# Substitutions in a minibinder against an endonuclease-reverse transcriptase

The binder covers a surface on an endonuclease-reverse transcriptase from Endopterygota that runs from strands bearing aromatic and aliphatic side chains, bordered by loops, to a helical stretch rich in charged residues.

Target sequence: MERLDEKLQPIITANKNLKIKVENLEKEVETLKRGKKQSNLIMFGVNEGERSTHELIIINIFKTDLDIQFQEHEINKIYRLGKEKSSGKPRPILFSFVSEWKKNKVMEKKKNLKNVYVTEDYTKEVLEKRKTLQAQLKEEREKGNIAYLKFDKLIVKGKTNNTNNEKRKREISTSHKTMLNQGNNKL

Starting binder, 69 residues with three helices: SKPDNLWWMLEYHAKRTQDLLKDMSKDDELYDELQSKVNRAIELMNRIDAGENDDEFIEETFEVIEFLQ

Backbone model:
């Protein structure tokens, strides 16, 4: 019994170390996935057509509806999501911005889009985080606070007392009122 | 058309939520609510296919989409 325990201890230690390493690698993979997806949007409502025309169509929508100018090739990795069907419903387009800053400018004005809609490209882990925040979001709105989700964070814009601890609530942003226009009605 | 765009938004978000549910315990507090919203999204998709497009329907559809996104 004692000899068996001594023989098993190196295996137990190696197993523990491997579990820690796997956990760290999974976190690193998630960080890389989020970094890759942060420049992506999904657009709904662009009629089916030649793939080569999609860049110009998207740029024209942003100019026309948002008054945001893009240079050629500032939007790339453009493709339709889902299987080809004859349903007549245009499939969503996934595309990437070269500059995340310009993606954020589009998202700030997304309510001005007339015939199309956009959403961010979330990882499964971000989507799960957003679902776990739903209870807190509902609770804050029932208190009368203005609240919304921004990516993986809950933003609460409440009465003056609710915003006093902004440094301690970086994951729940209360940065004054700059987020109010982005989160409330963008669907 | 606007209902067709909403159909794809419902499909996209419902599908991603279904994938999340596959790895979630049925004992999780969120499971039943998320499954109910996915089922509601599918029902709304069917109603779009049947031609519904009035303002109340559109508003409800946006509420489900907002919850799922």

Every structure and outcome here reflects a computed view of the interface, not a laboratory measurement. Each trial modifies the reference, the best design so far, and is compared with it.

## Trial 1: Asn5His, Phe67Tyr

With Asn5His and Phe67Tyr, computed binding goes up. In binder helix 1, His5 still rests against target Gly45 and Tyr117 but lacks asparagine's hydrogen bond to the Asn115 backbone. In helix 3, Tyr67 keeps phenylalanine's contacts and adds a backbone hydrogen bond to target Gln134. That bond may contribute, though neither substitution is tested alone. Both enter the reference.

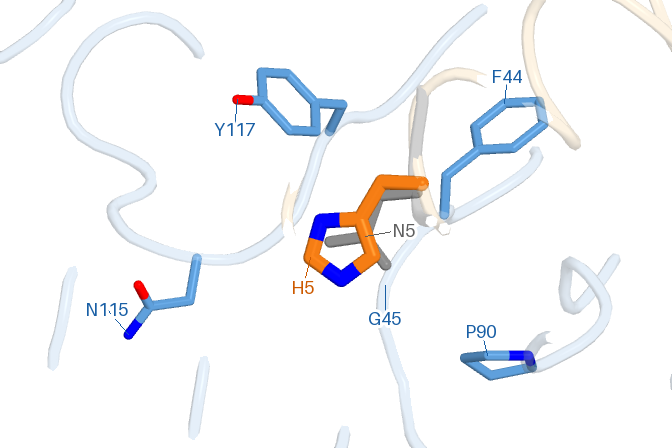
Asn5His near target Gly45, Asn115 and Tyr117, with the old side chain gray, the new one orange and target residues blue. Dashes in these pictures mark polar contacts in a single prediction; the text counts only contacts that most of the models share.

## Trial 2: Asp23Glu, Leu68Ile

Asp23Glu with Leu68Ile is expected to hurt badly, so neither is kept. Position 23 in helix 1 retains its salt bridge to target Lys124, and position 68 in helix 3 its backbone hydrogen bond to target Lys131. Binder Leu20 loses contact with Lys124, which hardly explains so large a drop.

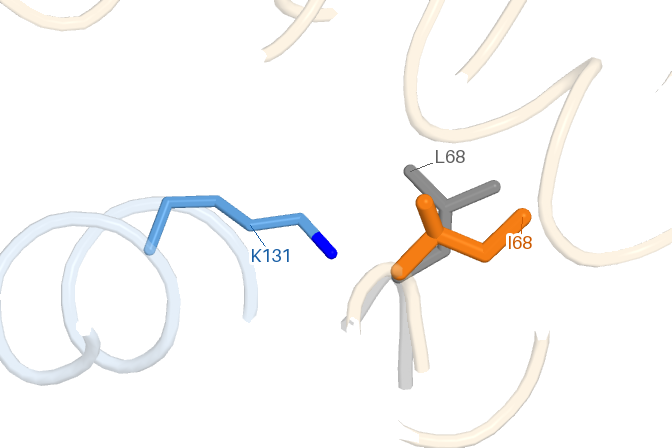
Leu68Ile beside target Lys131.

## Trial 3: His5Asn, Leu34Asp, Glu59Lys

His5Asn, Leu34Asp and Glu59Lys send computed binding sharply down and are discarded. The variant cannot be placed reliably on the target. In the reference, Leu34 in helix 2 leans on target Lys131, while Glu59 in helix 3 has no lasting contact. The starting design accommodates Asn5, so suspicion falls on the two charge changes.

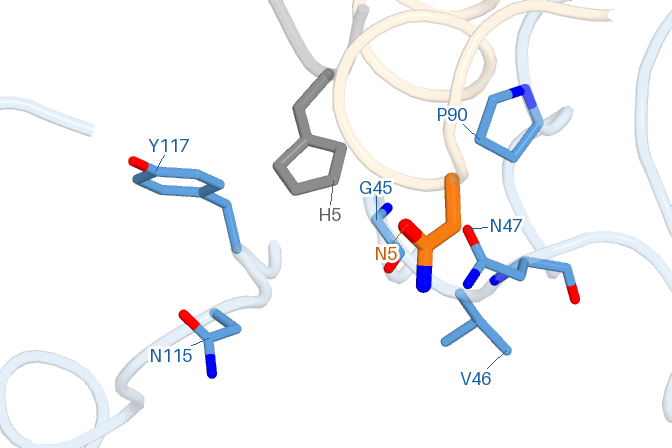
His5Asn laid onto the reference pose, near target Gly45, Asn115 and Tyr117.

## Trial 4: Phe62Thr

Phe62Thr leaves computed binding about level, and the reference stands. The helix 3 ring lies against target Tyr117, whereas threonine only grazes target Leu180. Binder Tyr12 also loses target Leu81. Both lost contacts appear dispensable here.

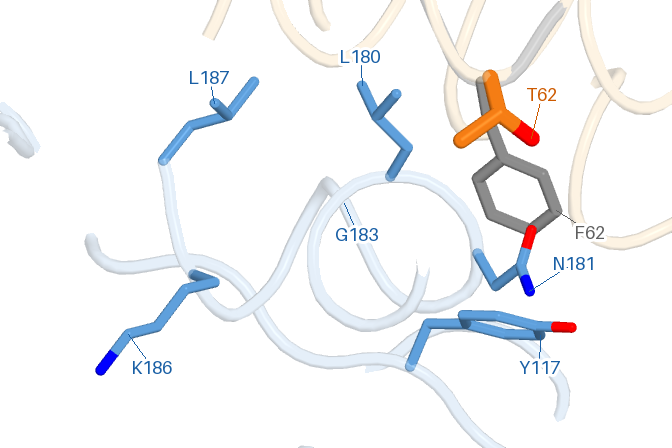
Phe62Thr with target Tyr117 and Leu180.

## Trial 5: Glu63Leu, Leu68Ala

After Glu63Leu and Leu68Ala, both in helix 3, computed binding falls steeply, and the pair is dropped. Neither residue at 63 engages the target steadily, and Ala68 keeps the backbone bond to target Lys131. Binder Gln69 even gains a hydrogen bond to target Thr119. The contacts do not explain the loss; the Leu68 side chain might support the binder's own fold.

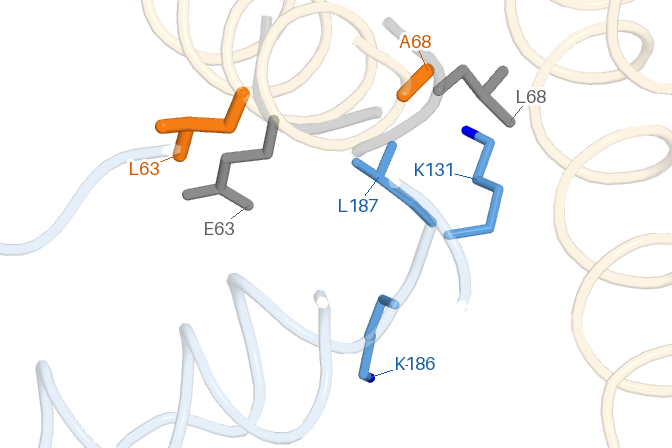
Leu68Ala and Glu63Leu with target Lys131, Lys186 and Leu187.

## Trial 6: Asp19Met

Asp19Met is expected to make little difference and is not adopted. In helix 1, aspartate only brushes target Lys124, while methionine settles against it. The added nonpolar contact may merely offset a lost charge attraction.

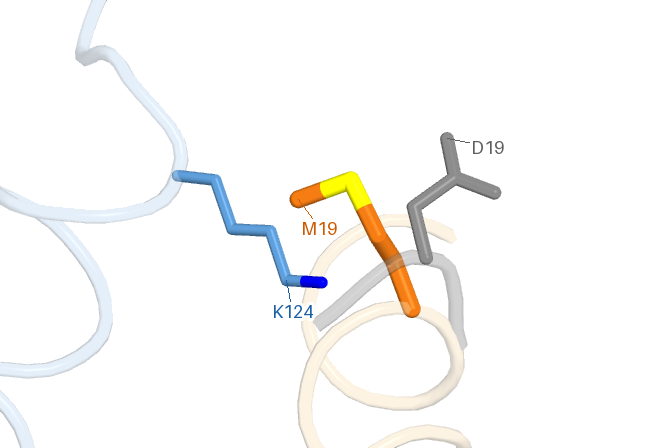
Asp19Met beside target Lys124.

## Trial 7: Arg16Pro, Leu20His, Glu66Tyr

Together, Arg16Pro, Leu20His and Glu66Tyr lower computed binding and are set aside. Pro16 touches target Leu127 but loses arginine's hydrogen bond to the Tyr122 backbone. His20 gains a hydrogen bond to target Glu128 while leaving Lys124. Tyr66 trades a salt bridge with target Arg141 for contact with Gly183, and the binder shifts. Proline may also distort helix 1, but these effects cannot be separated.

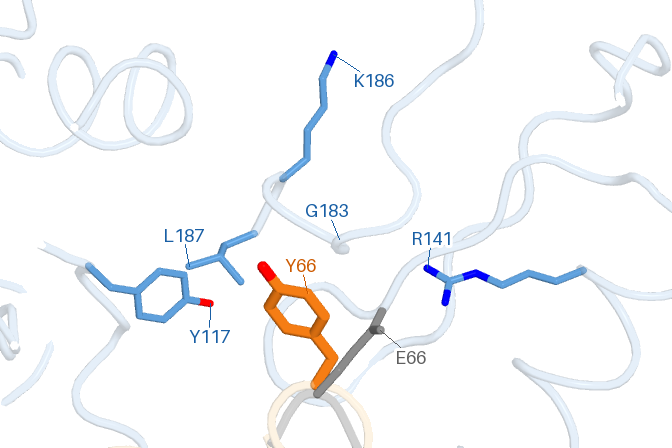
Glu66Tyr with target Arg141 and Gly183.

## Trial 8: His5Asn, Trp8Ser, Lys37Gln

His5Asn, Trp8Ser and Lys37Gln are expected to hurt severely, so the reference is unchanged. No dependable bound arrangement emerges. Trp8 in helix 1 normally covers target Phe44 and the Lys89 to Pro92 loop, whereas Lys37 in helix 2 has no steady partner. Small, polar serine plausibly covers that patch poorly, though it is not tested alone.

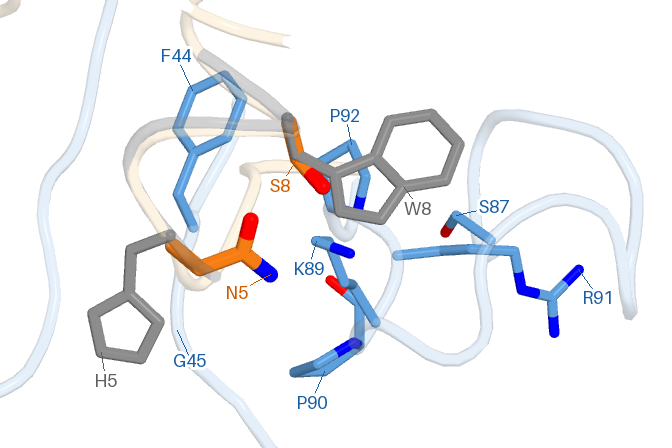
Trp8Ser and His5Asn laid onto the reference pose, near target Phe44, Gly45, Lys89 and Pro92.

## Trial 9: Trp8Val

Trp8Val raises computed binding and joins the reference. Valine keeps contact with target Phe44, Lys89 and Pro92, giving up packing with Pro90 and Arg91 and both hydrogen bonds to the loop backbone. Binder Asp4 gains a salt bridge to target Lys89. A compact hydrophobic group apparently fits this patch better than the bulky indole.

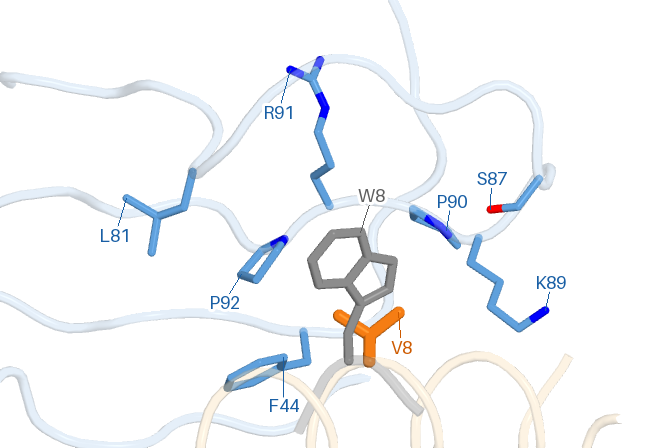
Trp8Val with target Phe44 and Lys89 through Pro92.

## Trial 10: Leu34Asn, Arg40Lys, Thr61Val

Leu34Asn, Arg40Lys and Thr61Val are expected to help, and all are carried forward. Asn34 lies against target Lys131 as leucine does. Positions 40 in helix 2 and 61 in helix 3 have no stable target contact before or after.

Elsewhere, binder His5 gains a hydrogen bond to the target Asn115 backbone, Leu6 meets target Tyr117, and Thr17 hydrogen-bonds to target Lys131, while the Asp4 salt bridge disappears. Helix 1 may be seated better, but no single substitution can take the credit.

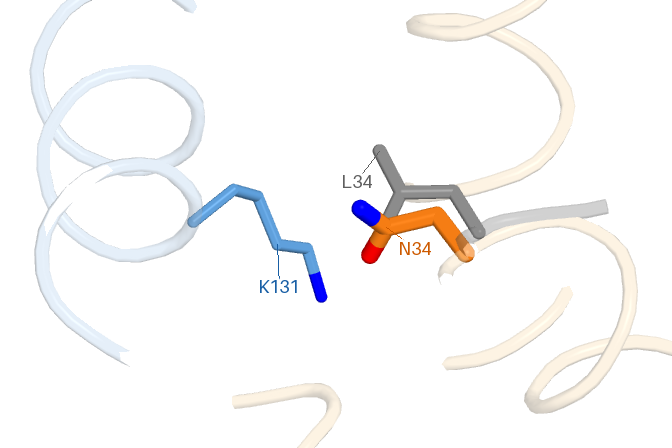
Leu34Asn beside target Lys131.

## Trial 11: His13Trp, Leu30Phe, Tyr67Glu

With His13Trp, Leu30Phe and Tyr67Glu, computed binding holds roughly steady, and none is retained. Trp13 in helix 1 extends from target Thr119 to Tyr122 and Leu127. Phe30 in helix 2 touches target Lys131 as well as Thr132. However, Glu67 loses the backbone bond and close packing with target Gln134, and binder His5 loses its bond to target Asn115. Gains and losses may cancel.

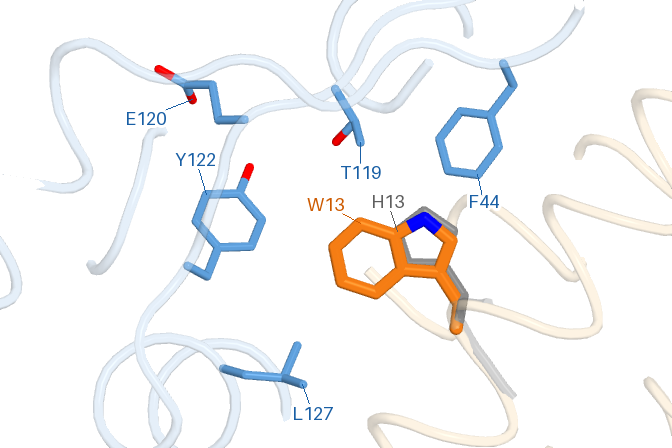
His13Trp with target Thr119, Tyr122 and Leu127.

## Trial 12: Tyr12Phe, Asp23Glu, Asn34Ser

Tyr12Phe, Asp23Glu and Asn34Ser bring computed binding down, leaving the reference in place. Phe12 in helix 1 still covers target Ile42 and Phe44, and Glu23 still pairs with target Lys124, but Ser34 scarcely reaches target Lys131. Binder His5 and Leu6 both lose target Tyr117, and His5 its Asn115 bond. Those losses may outweigh new polar contacts from binder Asp4 and Arg16.

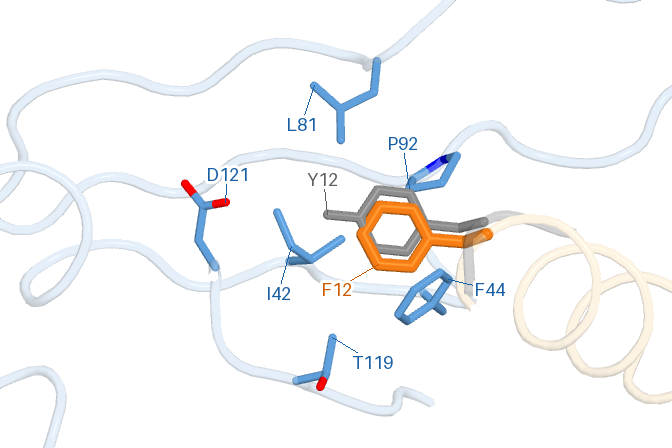
Tyr12Phe with target Ile42, Phe44 and Leu81.

## Trial 13: Lys2Glu, Thr17Tyr

Lys2Glu and Thr17Tyr, both in helix 1, are expected to hurt greatly and are rejected. The binder's placement becomes uncertain. In the reference, Lys2 hydrogen-bonds to the target Lys114 backbone and Thr17 to target Lys131. Glutamate's side chain cannot donate such a bond, and tyrosine may crowd Lys131; either could be responsible.

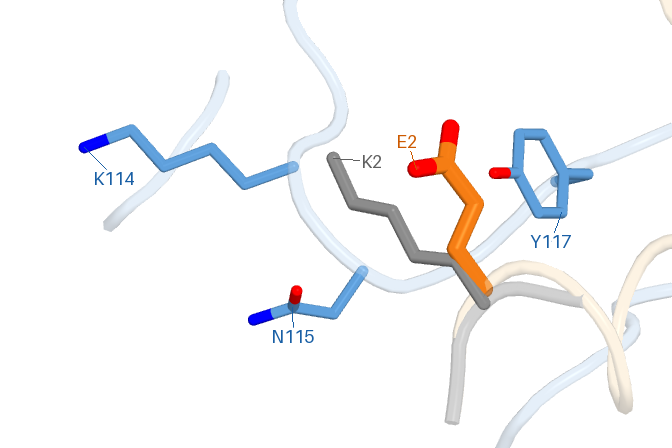
Lys2Glu laid onto the reference pose, near target Lys114, Asn115 and Tyr117.

## Trial 14: Leu6Glu

Leu6Glu alone drives computed binding far down, so leucine stays. Leu6 in helix 1 sits against target Tyr117, and with glutamate there the complex has no trustworthy geometry. The likely cost is replacing a nonpolar contact with a charge against an aromatic ring.

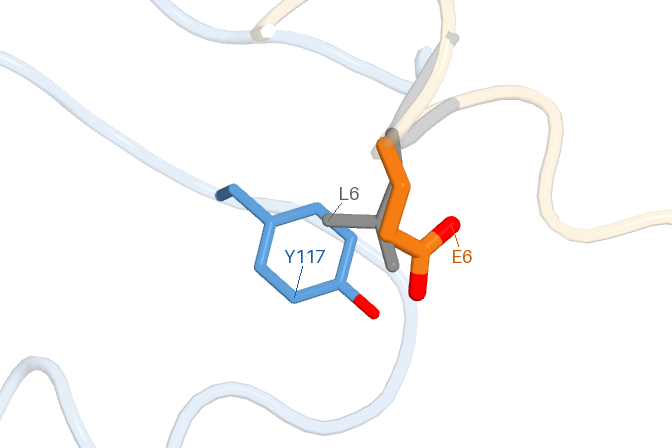
Leu6Glu laid onto the reference pose, beside target Tyr117.

## Trial 15: Glu66Asp

Glu66Asp has little effect on computed binding and is not taken up. The shorter acid in helix 3 keeps the salt bridge to target Arg141 and adds a hydrogen bond to Asn184. Either chain length seems adequate for this charge pair.

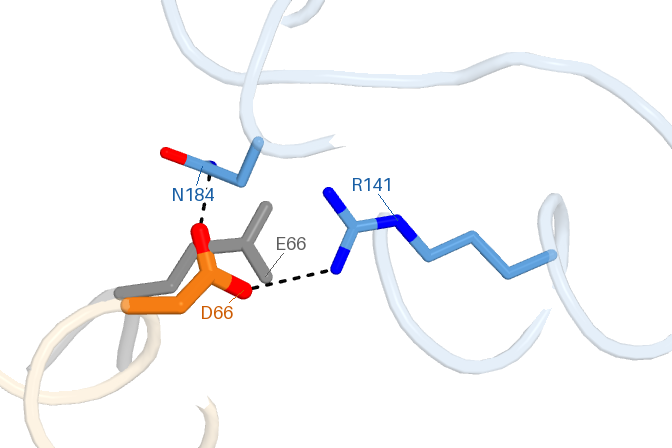
Glu66Asp with target Arg141 and Asn184.

## Trial 16: Asp4Arg, Phe62Gln, Leu68Ile

Combining Asp4Arg, Phe62Gln and Leu68Ile is expected to hurt heavily, and the reference stands. The variant's contacts are too uncertain to read. Arg4 would put a positive charge beside target Lys89, and Gln62 removes a ring from target Tyr117, a loss tolerated in trial 4. Leu68 is also replaced in trials 2 and 5, both large declines, but never alone.

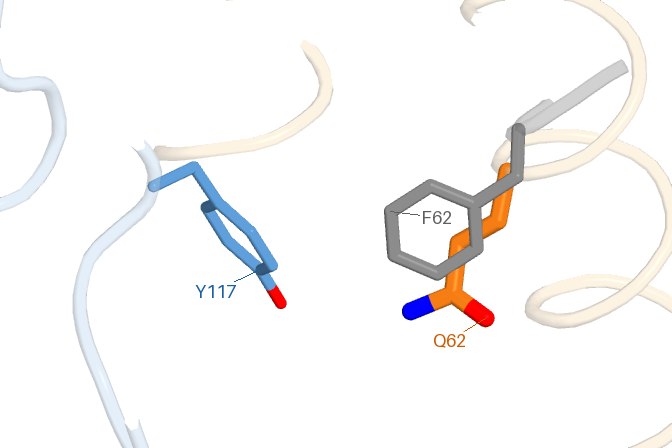
Phe62Gln laid onto the reference pose, beside target Tyr117.

## Trial 17: His13Asn

With His13Asn, computed binding goes down, so histidine is kept. His13 rests on target Thr119, while asparagine makes no lasting contact. Tryptophan also reaches Thr119 in trial 11, suggesting that this position needs enough bulk to span the gap.

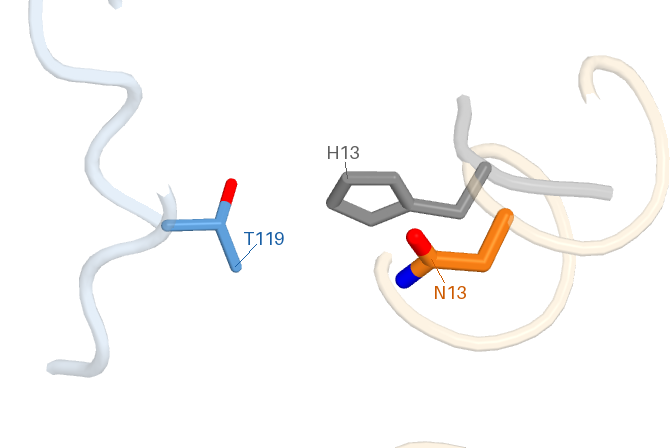
His13Asn beside target Thr119.

## The resulting design

The best design comes from trial 10 and carries Asn5His, Trp8Val, Leu34Asn, Arg40Lys, Thr61Val and Phe67Tyr. Its computed binding is far above that of the start, and its interface is predicted with confidence.

Final sequence: SKPDHLWVMLEYHAKRTQDLLKDMSKDDELYDENQSKVNKAIELMNRIDAGENDDEFIEEVFEVIEYLQ

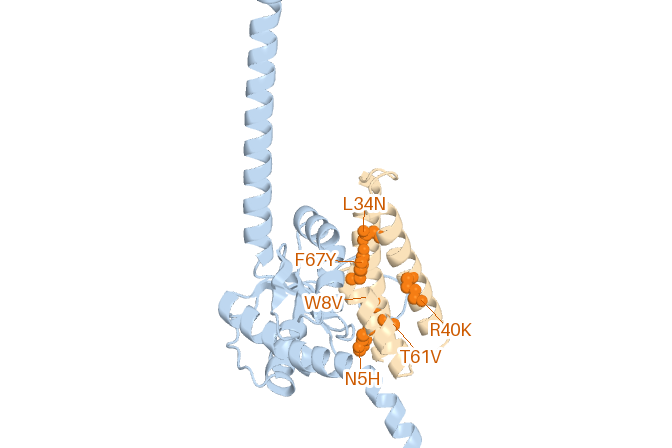
The whole final complex, with the target pale blue, the binder pale orange and side chains that differ from the start as orange spheres.

## What this target wants from a binder

The predictions favor a first helix that presents a largely nonpolar face to target Ile42, Phe44 and Tyr117. Single substitutions give the clearest support for hydrophobic leucine at 6, compact valine at 8, and a residue at 13 large enough to reach target Thr119. Binder His5, Met9 and Tyr12 complete this face.

Around it, the favored design pairs binder acids at 23, 49 and 66 with target Lys124, Lys89 and Arg141, respectively. Binder Lys2, Arg16, Thr17 and the C-terminal backbone supply hydrogen bonds. His5, Asn34, Lys40, Val61 and Tyr67 are supported only in combination, while positions 19 and 62 tolerate the single substitutions tried.

The predictions argue against an acid at 6 or a short polar residue at 13. With less certainty, because the substitutions come in groups, they also discourage serine at 8, proline at 16, bulk at 17, glutamate at 23, charge reversals at 2 and 4, and replacing Leu68.